A tyrosine on a loop of the target, a prophage antirepressor, lies against the body of a nanobody in the starting model. The nanobody's binding loops, CDR1 to CDR3, reach across the neighboring strands and helices. None of these binders has been made or tested, so all structures and outcomes are computed.

Target: MDSNLQLFVFEGNEVRTLKFDDEPYFVGKDVAEILGYKNTRDALAKHVDAEDKISEIAKASQVSQNATGYQNIDLISESGVYALIFGSKMPNAKKFKHWVTSEVLPAI

Starting nanobody: QVQLVESGGGLVQAGGSLRLSCAASGFTISNYAMAWYRQAPGKEREWVAAISFRGDITKYADSVKGRFTISRDNAKNTVYLQMNSLKPEDTAVYYCYVDFYYDYWGQGTQVTVSA

Folding the sequences together gives this model.
Amino acid sequence: MDSNLQLFVFEGNEVRTLKFDDEPYFVGKDVAEILGYKNTRDALAKHVDAEDKISEIAKASQVSQNATGYQNIDLISESGVYALIFGSKMPNAKKFKHWVTSEVLPAI
Amino acid sequence: QVQLVESGGGLVQAGGSLRLSCAASGFTISNYAMAWYRQAPGKEREWVAAISFRGDITKYADSVKGRFTISRDNAKNTVYLQMNSLKPEDTAVYYCYVDFYYDYWGQGTQVTVSA
Repeated sequence: MDSNLQLFVFEGNEVRTLKFDDEPYFVGKDVAEILGYKNTRDALAKHVDAEDKISEIAKASQVSQNATGYQNIDLISESGVYALIFGSKMPNAKKFKHWVTSEVLPAI
Repeated sequence: QVQLVESGGGLVQAGGSLRLSCAASGFTISNYAMAWYRQAPGKEREWVAAISFRGDITKYADSVKGRFTISRDNAKNTVYLQMNSLKPEDTAVYYCYVDFYYDYWGQGTQVTVSA
């Protein structure tokens, strides 16, 4: 899974990205945290359609303490990212959108 | 409504085999990693096996590695656990699990392995 994992940084905050079938995906928790969502699972449930989300087996290096050999990681499509951006009340949401389109997507 | 329904449990002698099925409804499993857990009486629920959303990556707890095989059939919206060379310590209720925005568990199927 991880040979195409890329790490980007937005204003000191890490965003993990990767590709499946040439399509970019983002770690949903990373995006939701940057956009100010307090409960990231609820943010994904409220804003991201099921077809824009993948739940995948995480490697131990991709999860925090308490990894017992199995943990999930939620990945969201570009459409999922925009859904979170539109739902965010953070003043920097437009700046984040521009950063995704100008820095992240071209480099993937 | 999201539902996971396990089946295929039963009583079997040590050295025997069982195949568990987990039928999902209320969502399509195609984008979701799936897992099996088990809980023996008086013990905490423990992870047994997991399968990636594409089925190309599988992981197993050390206690079952080489004996159990997890698989999926996305067309049938179903996940399986083939259990071979069963031991009395495999006796437990087996649960199917998915993280579909939230944690969802099946009701469980009892597996009992007699000496």

Positions run sequentially along each chain, not by an antibody numbering scheme. Every replacement is made in the binder, on the best design so far, called the template.

Binder N31 in CDR1 touches target I54 and hydrogen-bonds to the backbone of target K53 and S55, while I51 in CDR2 grazes target I57. Is the mutant with N to E at position 31 and I to L at position 51 predicted to be the better binder?

Result: No, predicted far worse. The model cannot place it reliably, and neither replacement can be blamed alone.

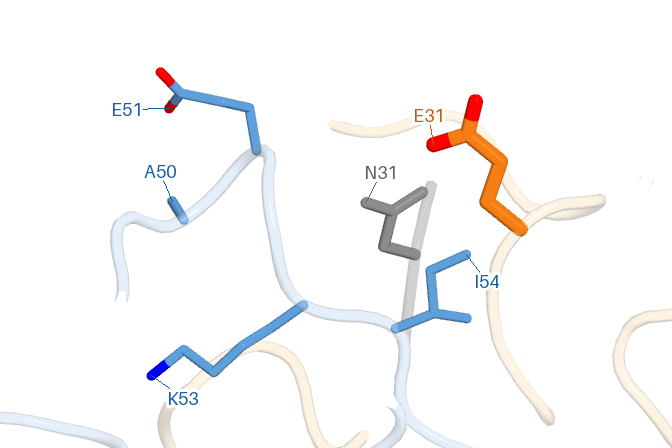
N to E at position 31 near target K53 and I54, with the old side chain gray, the new one orange and target residues blue. Each close-up shows one of several predicted models, with close polar atoms joined by dashes; the text goes by what most predictions agree on, which may be fewer bonds.

Binder K59 in CDR2 rests on target I57. Y101 in CDR3 nestles among target L44, A45, A50 and K53, hydrogen-bonding to target R41 and the backbone of V48, D49 and A50. Do K to M at position 59 and Y to E at position 101 make a better or a worse binder?

Result: A worse one, by prediction. M59 adds contact with target Y70, and E101 forms a salt bridge with target K53. These probably fail to repay the lost ring packing and bonds to the V48–A50 backbone.

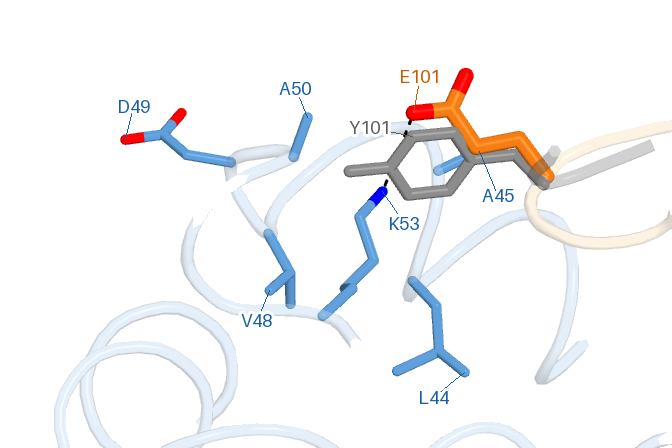
Y to E at position 101 among target L44, A45, A50 and K53.

Binder Y32 in CDR1 lies against target S55 and bonds to the backbone of target A50. Does Y to V at position 32, together with Y to D at position 101 in its pocket, affect binding?

Result: It seems to: predicted binding weakens. V32 keeps only the S55 contact, and D101 touches target A45 and pairs with K53. Binder D99 and F100 gain contacts, but Y102 loses its bond to target D42. Again, an acid appears a poor substitute for the ring.

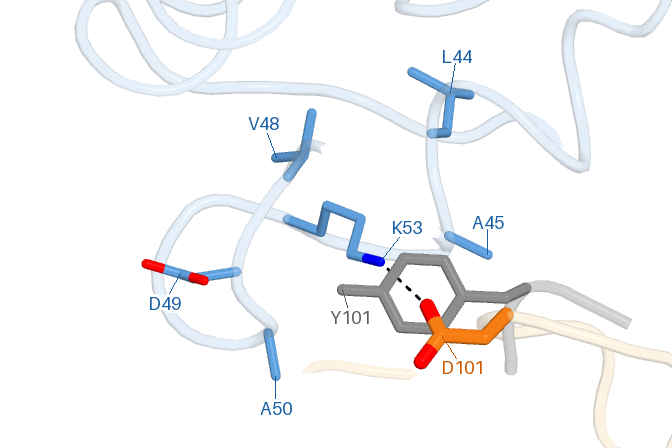
Y to D at position 101 near target A45 and K53.

Is the mutant with only Y to W at position 101, a larger ring between target L44, A45, A50 and K53, predicted to bind more weakly or more strongly than the template?

Result: More weakly, by prediction. Tryptophan fills the pocket but makes no hydrogen bonds to the target's V48–A50 backbone. That suggests the tyrosine hydroxyl matters as well as the ring.

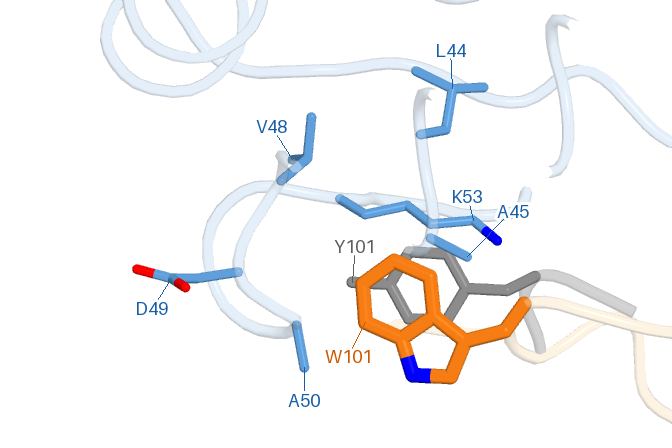
Y to W at position 101 among target L44, A45, V48, D49, A50 and K53.

Binder N31 lies along the target's K53–S55 strand, and D103 in CDR3 forms a salt bridge with target R41. With N to T at position 31 and D to E at position 103, is predicted affinity gained or lost?

Result: Predicted affinity drops sharply. No dependable arrangement emerges, so the contacts cannot say why.

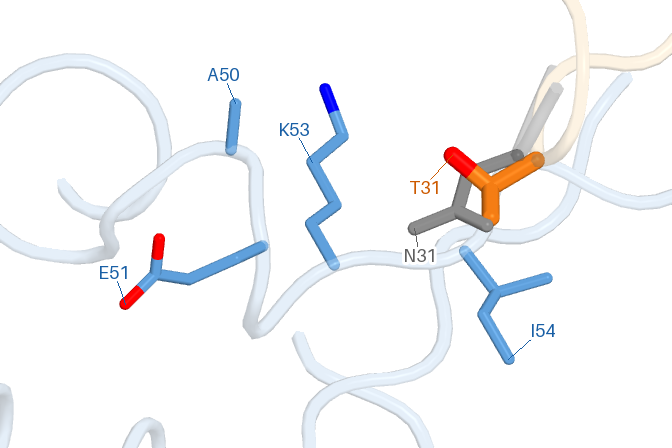
N to T at position 31 near target K53 and I54.

Binder F53 in CDR2 sits against target F20, I54 and E56. Does F to E at position 53 leave binding intact?

Result: No, it severely impairs predicted binding, and the complex becomes uncertain. A carboxylate plausibly suits neither the greasy F20 and I54 nor the acidic E56.

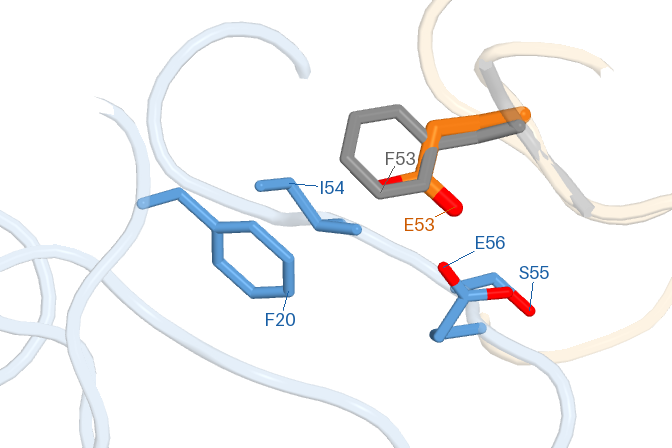
F to E at position 53, laid onto the template's pose beside target F20, I54 and E56.

Binder Y102 in CDR3 touches target A45 and hydrogen-bonds to target D42. Is the mutant with Y to F at position 102 predicted to be the better binder?

Result: No, predicted worse, with no trustworthy placement. Only the hydroxyl is removed, which points to its bond with D42 as useful.

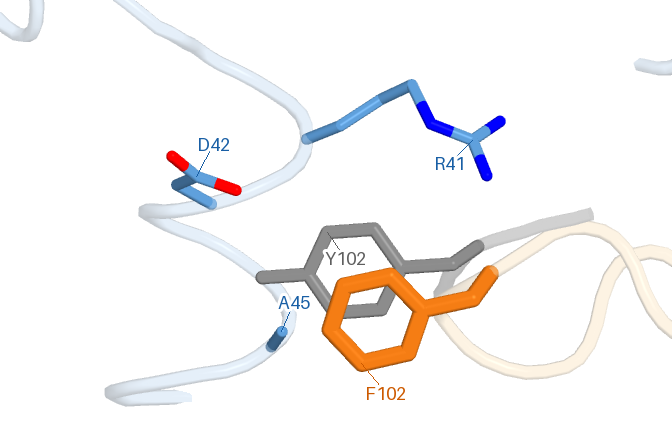
Y to F at position 102 near target R41, D42 and A45.

Binder Y97, at the base of CDR3, meets the loop tyrosine, target Y70. Does Y to E at position 97 make a better or a worse binder?

Result: A much worse one, by prediction, and its position is unresolved. A charge likely cannot replace the contact between two aromatic side chains.

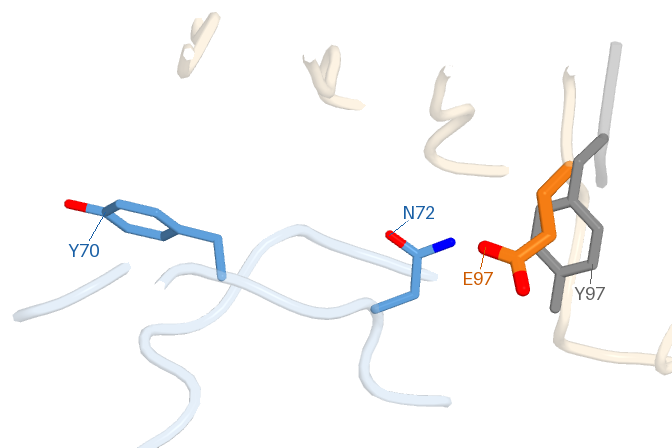
Y to E at position 97 near target Y70 and N72.

Binder Y101 and Y102 flank target A45, bonding to the V48–A50 backbone and D42 respectively. Do Y to L at position 101 and Y to D at position 102 affect binding?

Result: They seem to: predicted binding weakens greatly, and the model settles on no clear complex. Both rings and hydroxyls are gone, and an acid near target D42 may add repulsion.

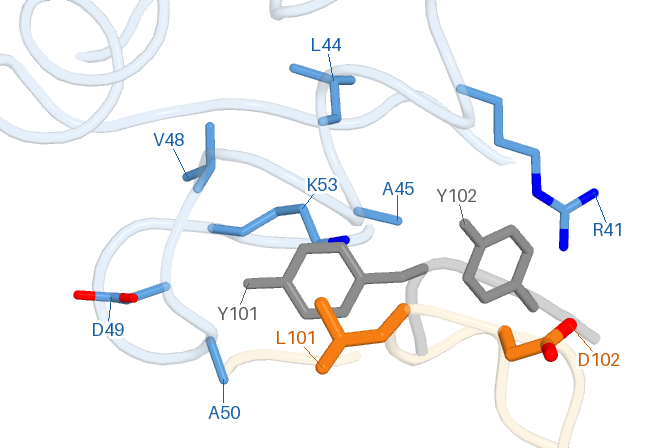
Y to L at position 101 and Y to D at position 102 near target R41, L44, A45 and K53.

Binder F53 covers target F20, I54 and E56, while F100 in CDR3 touches target A50. Would the mutant with F to E at position 53 and F to V at position 100 be expected to bind more weakly or more strongly?

Result: Far more weakly, by prediction, with no reliable docking. E53 fares very badly alone, so this reveals little about V100.

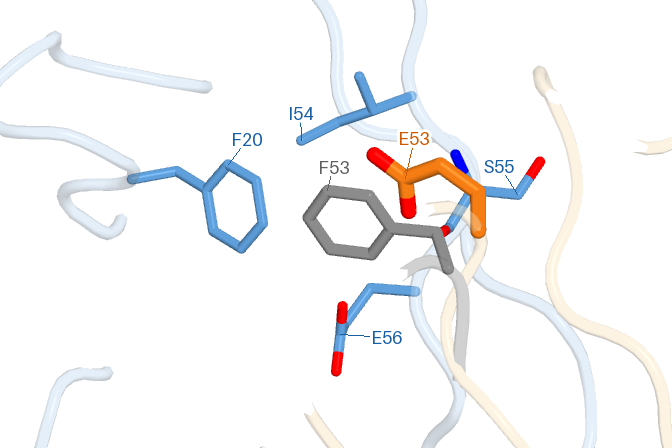
F to E at position 53 near target F20, I54 and E56.

Does F to V at position 53, on that same target patch of F20, I54 and E56, gain or lose predicted affinity?

Result: It gains predicted affinity and becomes the template. V53 gives up I54, keeps F20 and E56, and adds a hydrogen bond to E56 through its backbone. Binder Y32 loses its bond to target A50. A smaller nonpolar side chain may let the loop sit closer without introducing charge.

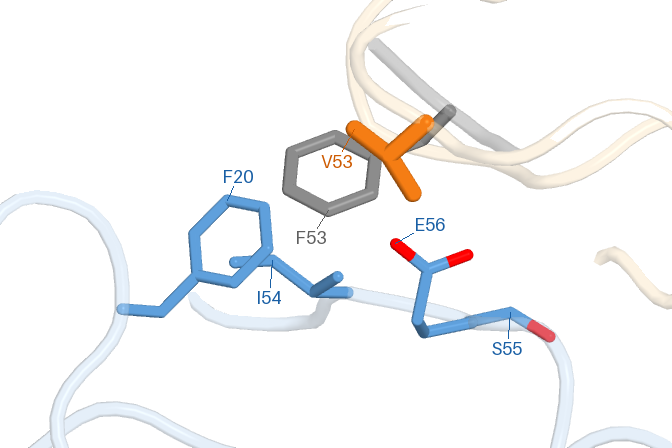
F to V at position 53 beside target F20, I54, S55 and E56.

Binder D103 pairs with target R41. Does D to K at position 103 leave binding intact?

Result: No, it impairs predicted binding. K103 finds no lasting partner on the target, as might be expected of a positive charge facing arginine.

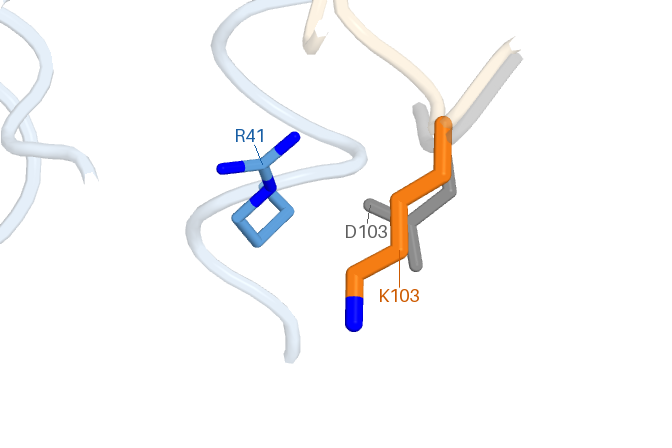
D to K at position 103 near target R41.

Binder N31 bonds to the target's K53 backbone, and Y102 to target D42. Is the mutant with N to F at position 31 and Y to D at position 102 predicted to be the better binder?

Result: No, predicted far worse. F31 reaches target F20 but drops the K53 bond, and D102 only brushes target R41. Binder Y97 and D99 also lose hold of target Y70 and N72 respectively, suggesting a wider loosening of CDR3.

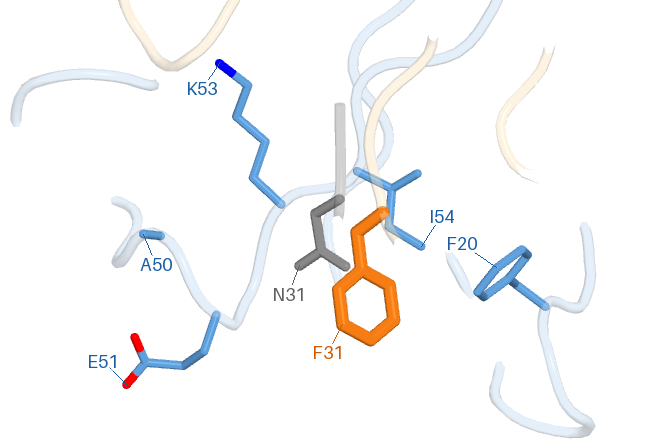
N to F at position 31 near target F20, K53 and I54.

Binder D99 in CDR3 forms a salt bridge with target R41 and bonds to N72, but lies near the like charge of target D74. Does D to T at position 99 make a better or a worse binder?

Result: A much worse one, by prediction, with no convincing fit. Threonine removes the repulsion but may be too short to replace the link to R41.

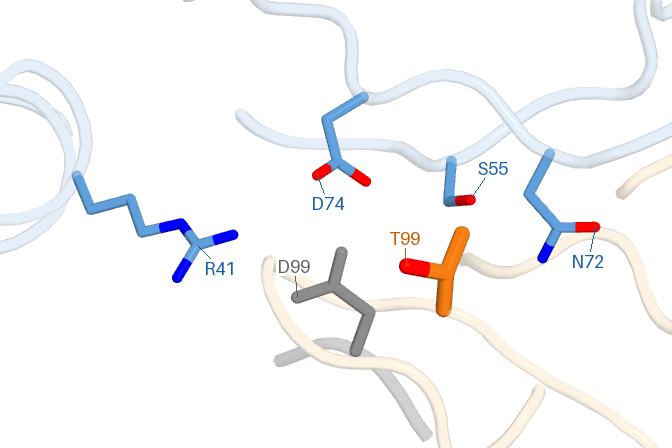
D to T at position 99 among target R41, S55, N72 and D74.

Binder I51 skims target I57, and D99 sits among target R41, N72 and D74. Do I to E at position 51 and D to W at position 99 affect binding?

Result: They seem to: predicted binding weakens greatly, leaving the geometry in doubt. Tryptophan may crowd a polar site, or glutamate may disturb the nanobody's core, where position 51 usually points.

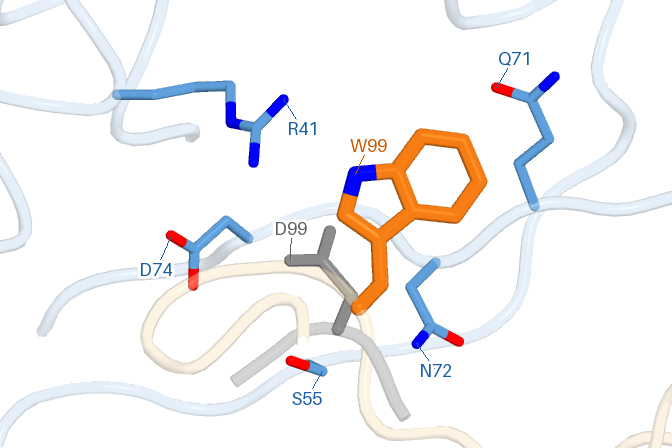
D to W at position 99 near target R41, N72 and D74.

Is the mutant with only D to E at position 103, lengthening the acid paired with target R41, predicted to bind more weakly or more strongly?

Result: More weakly, by prediction. E103 holds no stable target contact, and binder D99 lets go of target N72. The salt bridge apparently depends on length as well as charge.

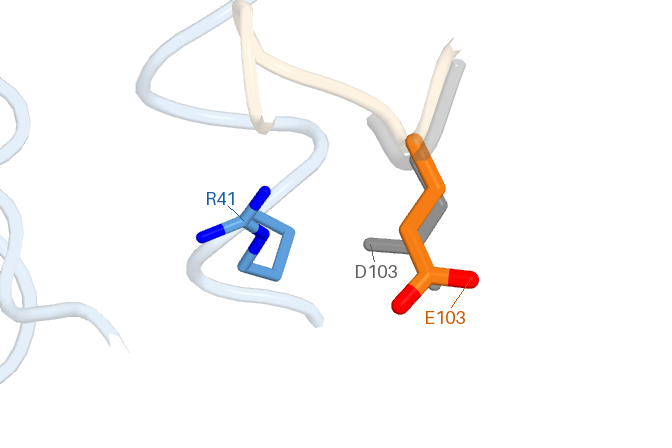
D to E at position 103 near target R41.

Binder Y32 now touches only target S55, while D99 pairs with target R41 close to D74. With Y to F at position 32 and D to Q at position 99, is predicted affinity gained or lost?

Result: Predicted affinity rises, and this mutant becomes the template. F32 keeps the S55 contact. Q99 hydrogen-bonds to target R41 and D74 and, through its backbone, to S55. Binder Y102 gains contact with R41 as Y101 loses its bond there. A neutral amide plausibly suits a spot between opposite charges, though the two replacements are not tested separately.

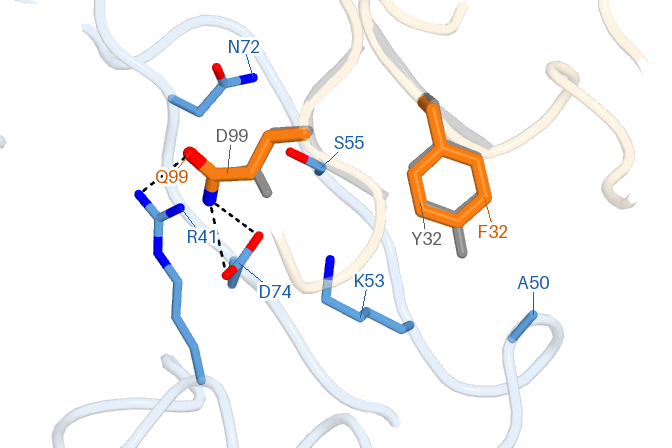
D to Q at position 99 and Y to F at position 32 near target R41, S55, N72 and D74.

Binder I51 makes only glancing contact with target I57. Does I to V at position 51 leave binding intact?

Result: Yes, predicted binding is essentially untouched, and the template keeps I51. Valine grazes I57 too, so the missing methyl group seems to matter little.

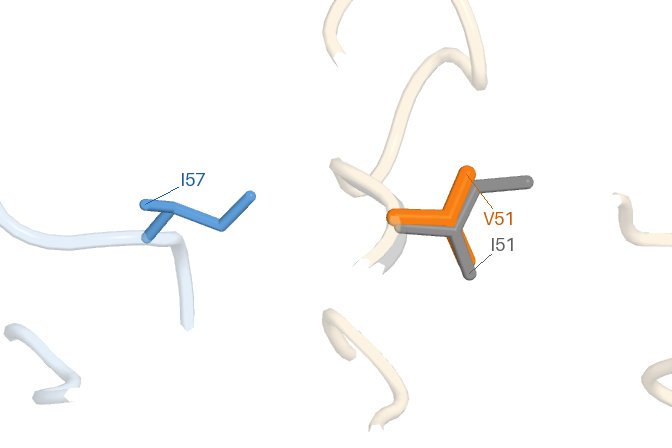
I to V at position 51 near target I57.

Binder F32 rests on target S55, and V53 on target F20 and E56. Is the mutant with F to Y at position 32 and V to F at position 53 predicted to be the better binder?

Result: No, predicted worse. Y32 regains its bond to target A50 and F53 its contact with I54, but the backbone bond to E56 disappears. This fits the earlier preference for valine, while leaving position 32's role unsettled.

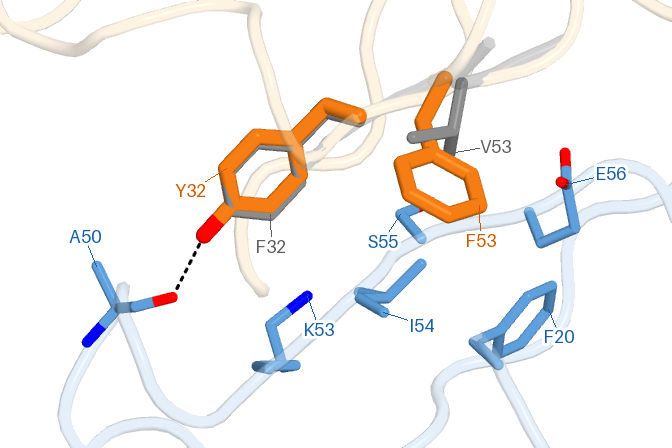
V to F at position 53 and F to Y at position 32 near target F20, A50, I54, S55 and E56.

The best design carries Y to F at position 32, F to V at position 53 and D to Q at position 99. It is predicted to bind far better than the start, with moderate confidence in the modelled interface.

Final nanobody: QVQLVESGGGLVQAGGSLRLSCAASGFTISNFAMAWYRQAPGKEREWVAAISVRGDITKYADSVKGRFTISRDNAKNTVYLQMNSLKPEDTAVYYCYVQFYYDYWGQGTQVTVSA

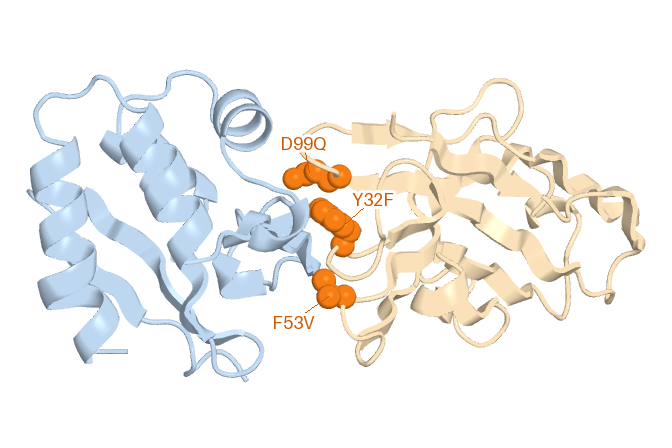
The whole final complex, target pale blue and binder pale orange, with side chains that differ from the start as orange spheres.

Against this target, the predictions favor tyrosines at binder positions 101 and 102, supplying rings beside target A45 and hydroxyls for the V48–A50 backbone and D42. They favor keeping Y97 against target Y70, a small nonpolar residue at position 53 beside target F20, and aspartate at position 103 for target R41. Glutamine at position 99, accompanied by F32, bridges target R41 and D74. Binder N31 and A33 pair with the target's S55 backbone, and N31 seems worth keeping, although it is never replaced alone. The predictions disfavor acids in place of the rings at positions 53, 97, 101 and 102, tryptophan at 101, phenylalanine at 102, threonine at 99, and a longer or positive side chain at 103.